# Editing a nanobody against a putative pterin-4-alpha-carbinolamine dehydratase

The target is a putative pterin-4-alpha-carbinolamine dehydratase from an Actinomycetes bacterium.

Target sequence, possibly one domain of the protein: MRPQLLTAIELPSQLALIPQWDSNGISISRNFHASSFPAVISWVVSIATESERVDHHPDLDIRWTTLHVILSSHDLGGLTQRDIDLAITIDLICR

Starting nanobody, numbered sequentially like the target: QVQLVESGGGLVQAGGSLRLSCAASGRTGIILTMAWFRQAPGKEREFVAAVDDEGNTDYADSVKGRFTISRDNAKNTVFLQMNSLKPEDTAVYYCAAYVRVRVGGRYELRTYWGQGTQVTVSS

Predicted complex (target, then binder):
């Protein structure tokens, strides 16, 4: 099934699943803070593995022990279920 | 800048009813969706119900058939009619508004939250 943009009525329940992520309606983002630089790199490797499996890839920016993650469905110009689902997985990875 | 003020909470016996209301004021712009959330002690905040600007509704499974959300667009006010209340419904209920704004030539979403109103359902 091809992904579709989340509708206005879907937003509250879907964004509630990822309450620590910031949303502007086009993308979602979150900063993750690790105990060390190698810990950040380990998170990135795990995120990359999952991103390849689901064929959906975030933007990742590493600043020492902080990882900034941005998700969007660029081809549709907004947010889809794929963004929400991967954000949930990333929350679990970066615990 | 949008302010949300909830009212209508209180203490009620199991099986009873309450009606919550939430009024949005300030620079409200276009409010796409208004919603109710709740948070019980020791639990995470959970979605309860939502209504968009076209009247479409969505409900958490735990409240379907017992709660009804409605909206007065002219007054930027959302209501939650809660019937057949159970002790499990005890929580602080929060109102949220999802506002579309235009920023730098594109549309963005802003989320605003109320301060919450306590609902206590005694057995």
């Amino acid at each position: 099934m091809r992904p579709q943009l989340l509708t206005a009525i879907e937003l509250p329940s879907q964004l509630a699943l990822i309450p620590q992520w910031d949303s502007n309606g086009i993308s979602i983002s979150r900063n993750f803070h690790a105990s060390s630089f190698p810990a950040v790199i380990s998170w990135v490797v795990s995120i990359a593995t999952e991103s390849e499996r689901v064929d959906h890839h975030p933007d990742l920016d590493i600043r020492w022990t902080t990882l900034h993650v941005i998700l969007s469905s660029h081809d549709l110009g907004g947010l889809t279920q794929r963004d929400i689902d991967l954000a949930i997985t990333i929350d679990l990875i970066c615990r | 800048q949008v302010q949300l003020v909830e009212s209508g909470g209180g203490l009620v016996q199991a099986g009873g009813s309450l009606r919550l209301s939430c009024a949005a004021s300030g620079r409200t712009g276009i409010i796409l969706t208004m919603a109710w959330f709740r948070q019980a002690p020791g639990k995470e905040r959970e979605f309860v119900a939502a209504v968009d600007d076209e009247g479409n509704t969505d409900y958490a499974d735990s409240v379907k058939g017992r709660f009804t959300i409605s909206r007065d667009n002219a007054k930027n006010t959302v209501f939650l009619q809660m019937n057949s209340l159970k002790p499990e419904d005890t929580a602080v209920y929060y109102c949220a508004a999802y506002v579309r704004v235009r920023v730098g030539g594109r549309y963005e979403l802003r989320t605003y939250w109320g301060q919450g109103t306590q609902v206590t359902v005694s057995s």

All structures and effects here come from a prediction model rather than measurement, and real binding may differ.

## 1. V51→M + T57→V

As far as predicted binding goes, V51→M + T57→V is about neutral. Both CDR2 positions only graze target I9, before and after, and binder D52 picks up a contact with target A8. Neither new side chain engages the target more closely, which may be why so little changes. The starting design remains the reference.

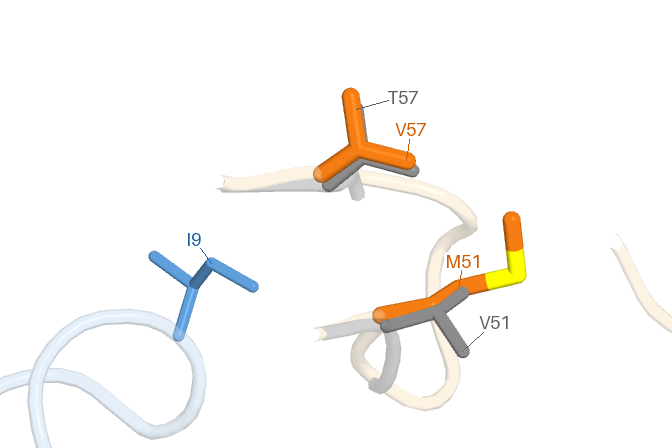
V51→M + T57→V near target I9, with old side chains gray, new ones orange and target residues blue. Dashes in these pictures mark polar contacts in a single prediction; the description keeps to bonds found in a majority of the models.

## 2. A50→Y + E108→Y

Were the binder to take on A50→Y + E108→Y, the expected result would be a large loss of binding. In the reference, A50 in CDR2 rests against P12 on a target helix, while E108 in CDR3 meets N24 in a target loop. The variant has no reliable bound pose. A tyrosine ring may not fit where alanine's methyl sits, but either edit could be responsible, and neither is kept.

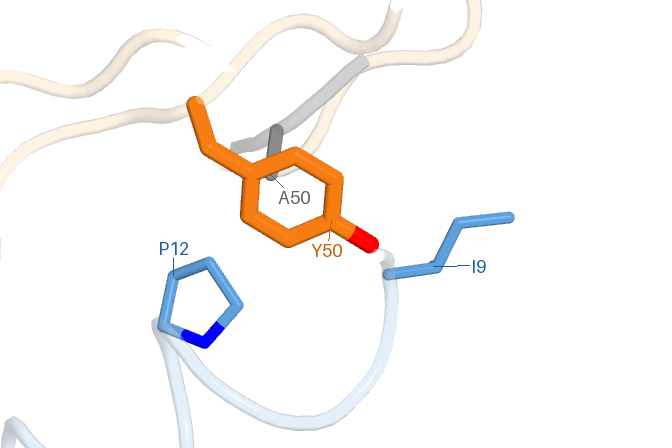
A50→Y beside target I9 and P12.

## 3. D52→L + Y98→F

Next is D52→L + Y98→F, and predicted affinity worsens sharply. Binder D52 lies against target I9, and Y98 in CDR3 against target P12. Removing a charge and a hydroxyl next to nonpolar residues looks reasonable on paper, yet the model can no longer place the binder with confidence. The old contacts don't explain why, and the pair is dropped.

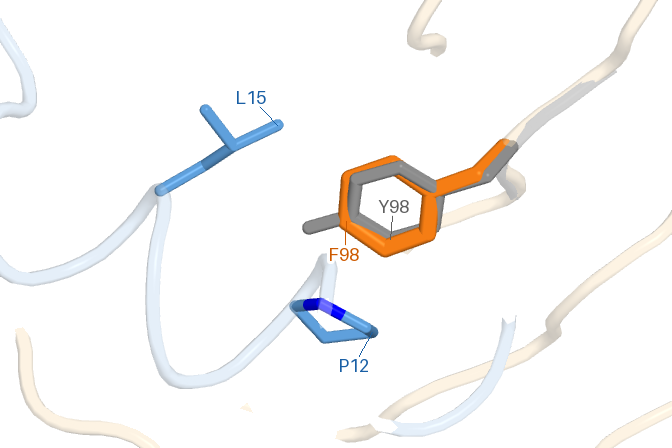
Y98→F overlaid on the reference pose, with target P12 and L15.

## 4. D52→K + D58→E

Compared with the reference, the D52→K + D58→E variant is predicted to bind far worse. Both CDR2 aspartates contact target I9, and no dependable pose survives their replacement. One edit reverses a charge and both lengthen a side chain, so electrostatics or crowding could be involved. Both aspartates stay.

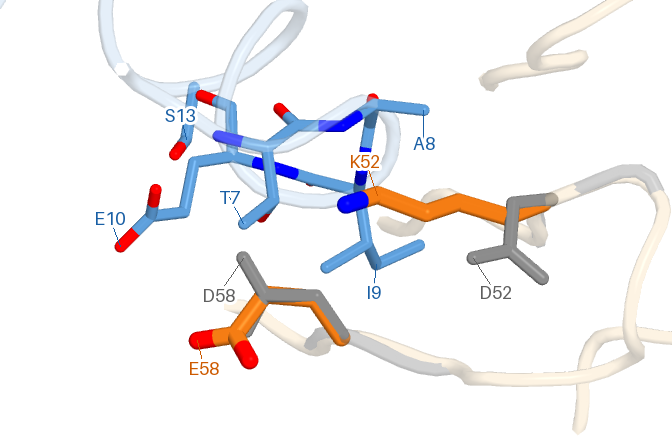
D52→K + D58→E overlaid on the reference pose, near target A8, I9, E10 and S13.

## 5. L109→I

For modelled binding, L109→I is beneficial. This CDR3 residue keeps its backbone-to-backbone hydrogen bond with target N24, while its packing shifts from N24 to G25. Isoleucine branches closer to the backbone than leucine and favors an extended chain, so it may support that hydrogen bond while fitting snugly against the glycine. This variant becomes the reference.

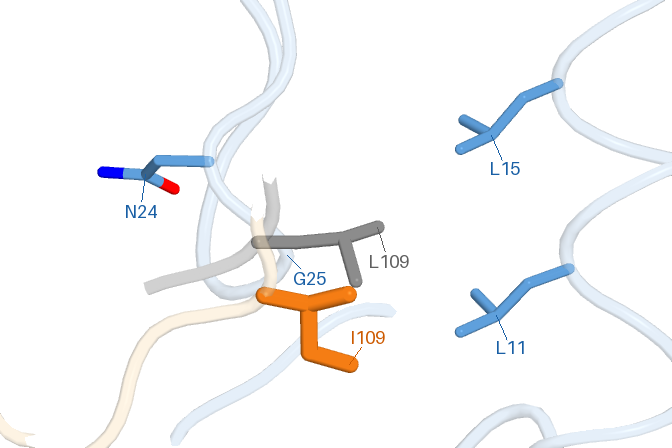
L109→I with target L11, L15, N24 and G25.

## 6. D58→I

With D58→I, the binder would be expected to lose much of its binding. Binder D58 contacts target I9, but offering that isoleucine a hydrophobic partner leaves no trustworthy pose. Glutamate also fared badly here, though in a pair, so the position may need a side chain that is both short and polar. D58 stays.

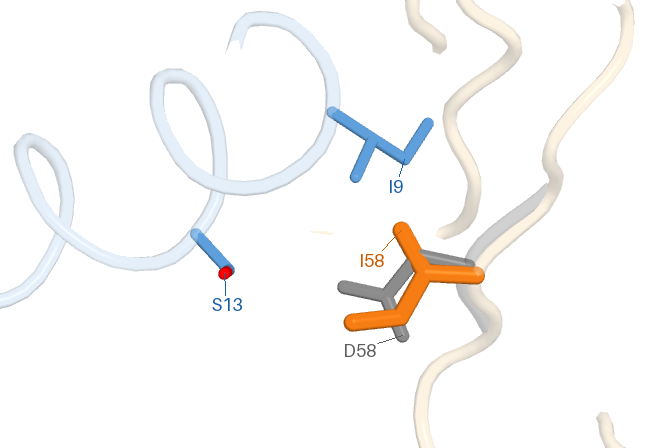
D58→I overlaid on the reference pose, with target I9 and S13.

## 7. A50→I

The edit here is A50→I, and computed affinity falls steeply. Binder A50 sits against target P12, and with isoleucine the complex is no longer confidently modelled. Together with the earlier variant carrying tyrosine, this suggests that the proline comes too close to leave room for much more than a methyl group. The alanine is retained.

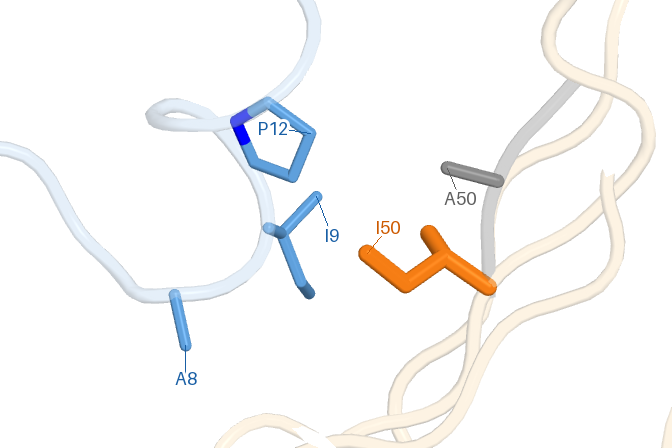
A50→I facing target A8, I9 and P12.

## 8. D52→Y

Set against the reference, D52→Y is judged far worse in predicted binding. The aspartate's contact with target I9 gives way to an uncertain pose. Leucine, lysine and tyrosine are all larger than aspartate and all lack its negative charge, so either property could matter, although only tyrosine has been tried alone. The reference is unchanged.

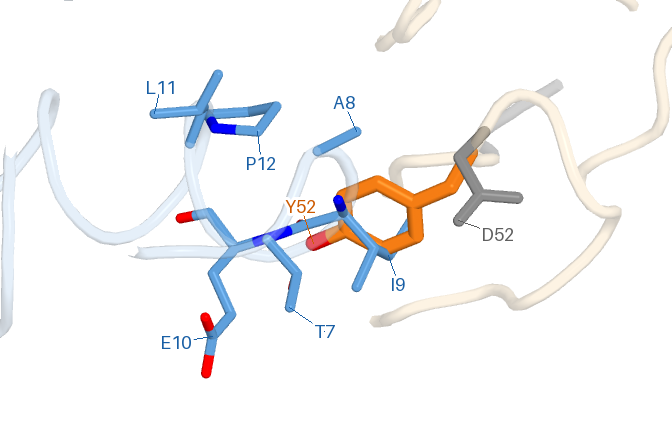
D52→Y overlaid on the reference pose, beside target residues T7 to P12.

## 9. T33→H

As far as expected binding goes, T33→H is strongly detrimental. T33 in CDR1 hydrogen-bonds to the backbone of target A8 and touches P12, whereas the histidine variant finds no convincing pose. Histidine can form hydrogen bonds too, but its ring is probably too bulky this close to the helix. The edit is discarded.

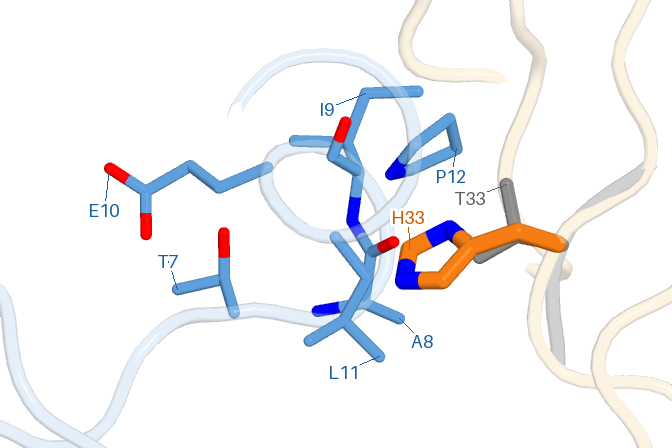
T33→H overlaid on the reference pose, along target residues T7 to P12.

## 10. I109→G

Were the binder to adopt I109→G, the predicted result would be a major loss of binding. Binder I109 pairs its backbone with target N24 and nestles against G25. Glycine could in principle make the same hydrogen bond, yet no reliable pose emerges. The side chain probably matters both for packing and for keeping CDR3 in shape, and I109 stays.

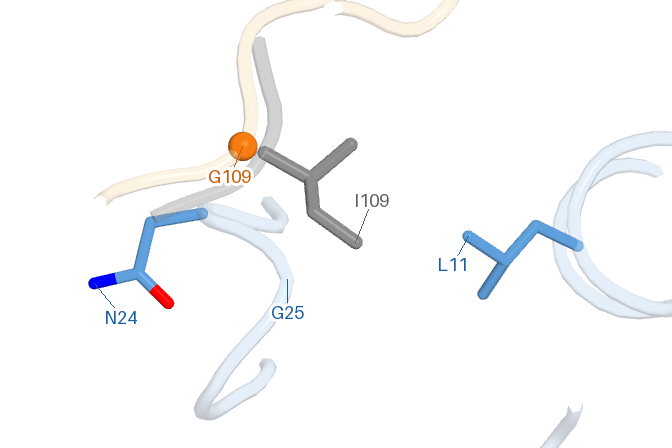
I109→G with target L11, N24 and G25.

## 11. E108→L

Next comes E108→L, and modelled affinity worsens greatly. In the current reference, binder E108 lies against both N24 and I26 of the target loop. Leucine might seem a good match for I26, but the binder's placement becomes uncertain. Glutamate's unbranched reach or its charged tip may be important, so it is kept.

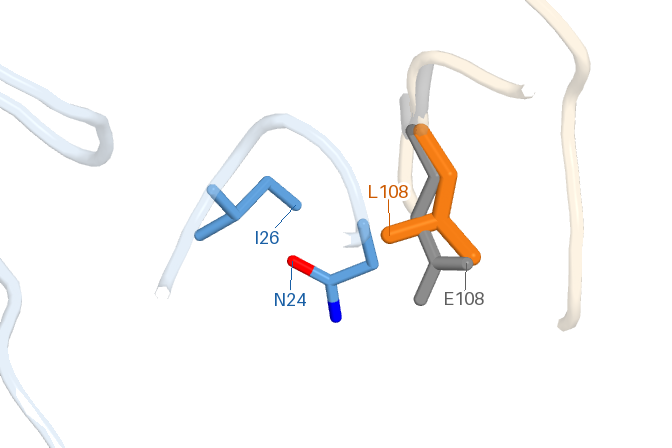
E108→L next to target N24 and I26.

## 12. T33→L

The T33→L variant is predicted to bind much worse than the reference. Leucine cannot make threonine's side-chain hydrogen bond to the backbone of target A8, and it reaches farther from its own backbone. There is no dependable pose to inspect, but size is something it shares with histidine, which makes crowding near target A8 and P12 plausible. It is not carried forward.

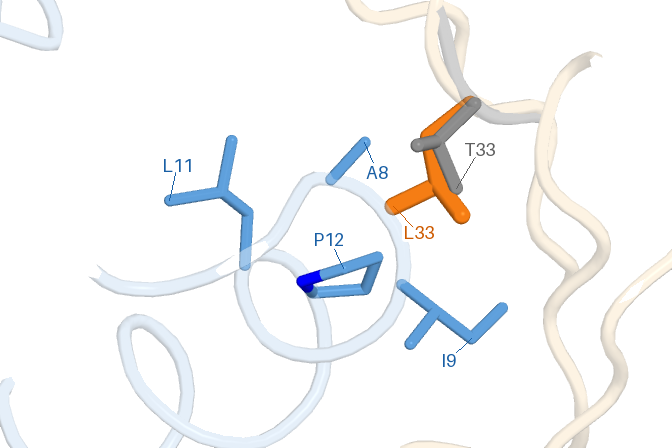
T33→L overlaid on the reference pose, with target A8, I9, L11 and P12.

## 13. V51→L

In terms of computed binding, V51→L is highly detrimental. Binder V51 only brushes target I9, yet leucine leaves the model unable to settle on a pose. Methionine was tolerated here alongside T57→V in the starting design, so size alone is a poor explanation. The contacts don't account for this result, and V51 stays.

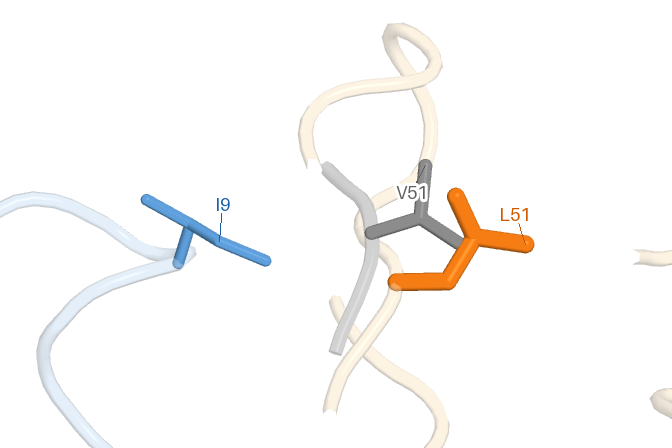
V51→L near target I9.

## 14. T33→V + Y107→D

Were the binder to take on T33→V + Y107→D, the expected result would be an improvement in binding. V33 gives up the hydrogen bond to target A8 and instead packs against A8, I9 and P12, while neighboring binder L32 gains a contact with A8. Position 107 in CDR3 only skims target I26, whether as tyrosine or aspartate.

Valine is about threonine's size, with a methyl replacing the hydroxyl, which suits this nonpolar stretch of helix. The hydrogen bond thus seems dispensable, and bulk looks the likelier problem with histidine and leucine. The new contacts cluster around V33, but neither edit is tested alone, so the credit belongs to the pair. Both enter the reference.

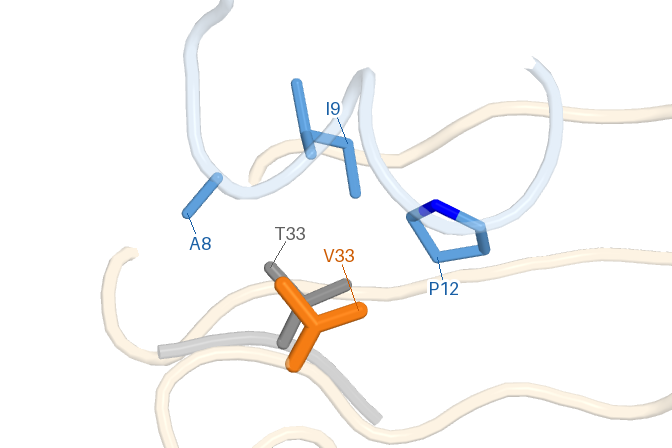
T33→V against target A8, I9 and P12.

## 15. E108→T

The edit is E108→T, and predicted affinity drops sharply. Threonine makes a hydrogen bond to the backbone of target N24, but glutamate's packing against N24 and I26 is lost. A new hydrogen bond evidently need not make up for lost packing. Tyrosine, leucine and threonine all lack glutamate's charge and flexible chain, so either could be what counts. E108 remains.

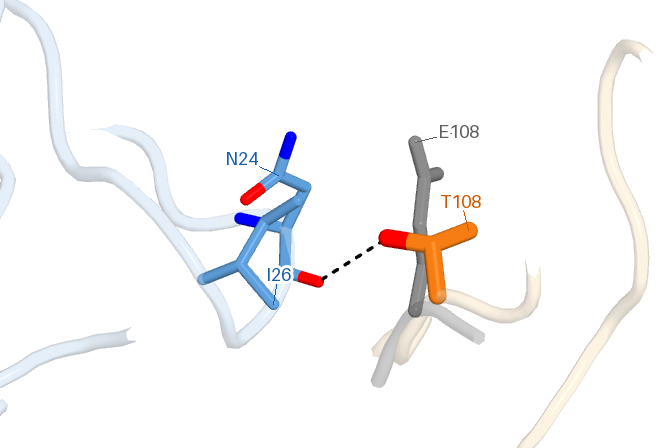
E108→T with target N24 and I26.

## 16. D52→V + T57→W

Against the reference, D52→V + T57→W is judged far worse in modelled binding. Binder D52 rests on target I9 and T57 only grazes it, and the variant yields no credible pose. Valine is close to aspartate in size, which hints that the carboxylate matters, but the bulky tryptophan could equally be the cause. Neither edit is kept.

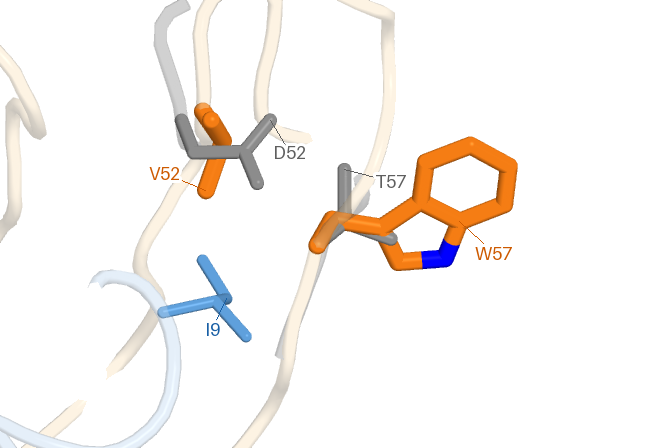
D52→V + T57→W overlaid on the reference pose, near target I9.

## 17. T111→I

As far as predicted binding goes, T111→I is beneficial. T111 in CDR3 makes no consistent contact with the target, while isoleucine just reaches L15 on the target helix. It keeps threonine's branching and offers that leucine a nonpolar neighbor. The contact is so light that an effect on CDR3's shape may also contribute. This variant is the new reference.

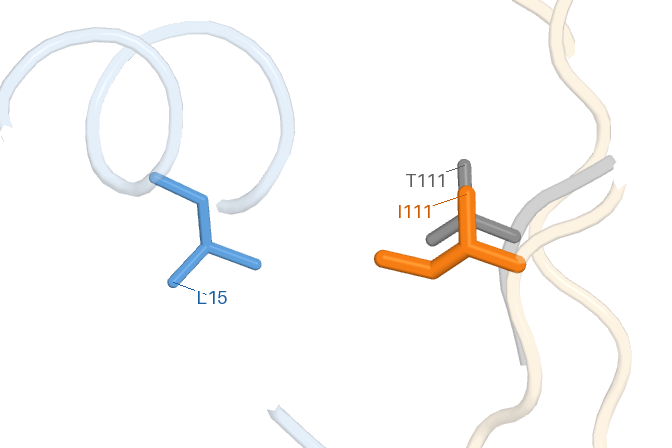
T111→I near target L15.

## 18. Y98→L

With Y98→L, the binder would be expected to suffer a large loss of binding. Binder Y98 lies against target P12, and the leucine variant cannot be placed reliably. Aromatic rings pack well against proline, which may be part of the reason. The paired variant with phenylalanine also fared badly, so the hydroxyl may matter too. Y98 stays.

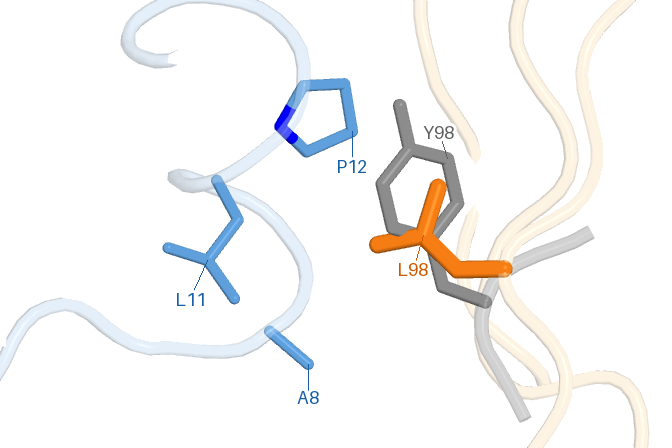
Y98→L with target A8, L11 and P12.

## 19. V33→Y + A35→L

Here the edits are V33→Y + A35→L, and computed affinity worsens greatly. In CDR1, V33 touches target A8, I9 and P12, and A35 also meets P12. Enlarging both leaves no confident placement for the binder. Crowding around the proline would fit the other large residues tried at position 33, though A35→L's share is unknown. The pair is dropped.

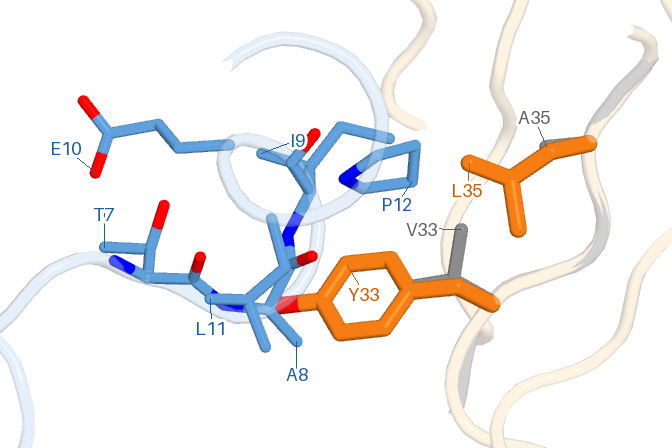
V33→Y + A35→L overlaid on the reference pose, along target residues T7 to P12.

## The best design and what the target wants

The best design is variant 17, which carries T33→V + Y107→D + L109→I + T111→I. It is predicted to bind far better than the starting nanobody, with moderate confidence in the modelled interface.

Final sequence: QVQLVESGGGLVQAGGSLRLSCAASGRTGIILVMAWFRQAPGKEREFVAAVDDEGNTDYADSVKGRFTISRDNAKNTVFLQMNSLKPEDTAVYYCAAYVRVRVGGRDEIRIYWGQGTQVTVSS

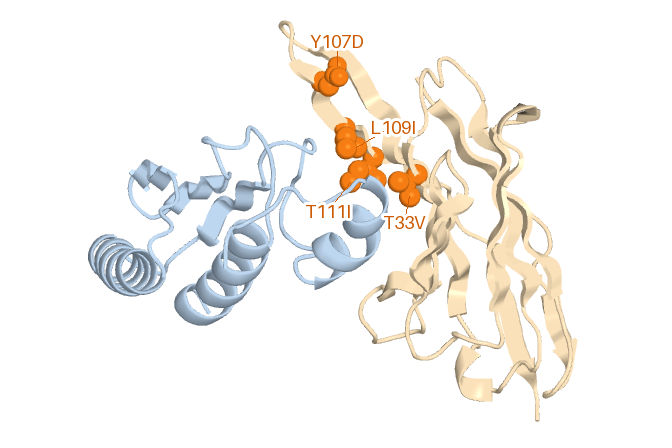
The final complex, with the target pale blue, the binder pale orange and side chains that differ from the start as orange spheres.

On the target helix, the predictions favor a close fit around P12, supplied by binder V33, A35, A50, Y98 and the framework residues F37 and F47. That means a compact, branched residue at 33, alanine at 50 and probably 35, and tyrosine at 98. Binder L32 and V33 cover target A8. Aspartate is favored at both 52, against target I9, and 58, which hydrogen-bonds to target S13 in the final model. Isoleucine is preferred to threonine at 111, near target L15.

On the target loop, the predictions favor isoleucine at binder 109, with its backbone bonded to N24 and its side chain by G25. They also favor glutamate at 108, across target N24 and I26, with binder R106 also meeting I26. D107 comes along with V33, and its own contribution is unknown.

The changes to avoid are extra bulk around target P12, glycine at binder 109, leucine at 51, and hydrophobic replacements for the acidic residues at 52, 58 and 108, even with a target isoleucine next door. The predicted gains all involve valine or isoleucine replacing a residue of broadly similar size.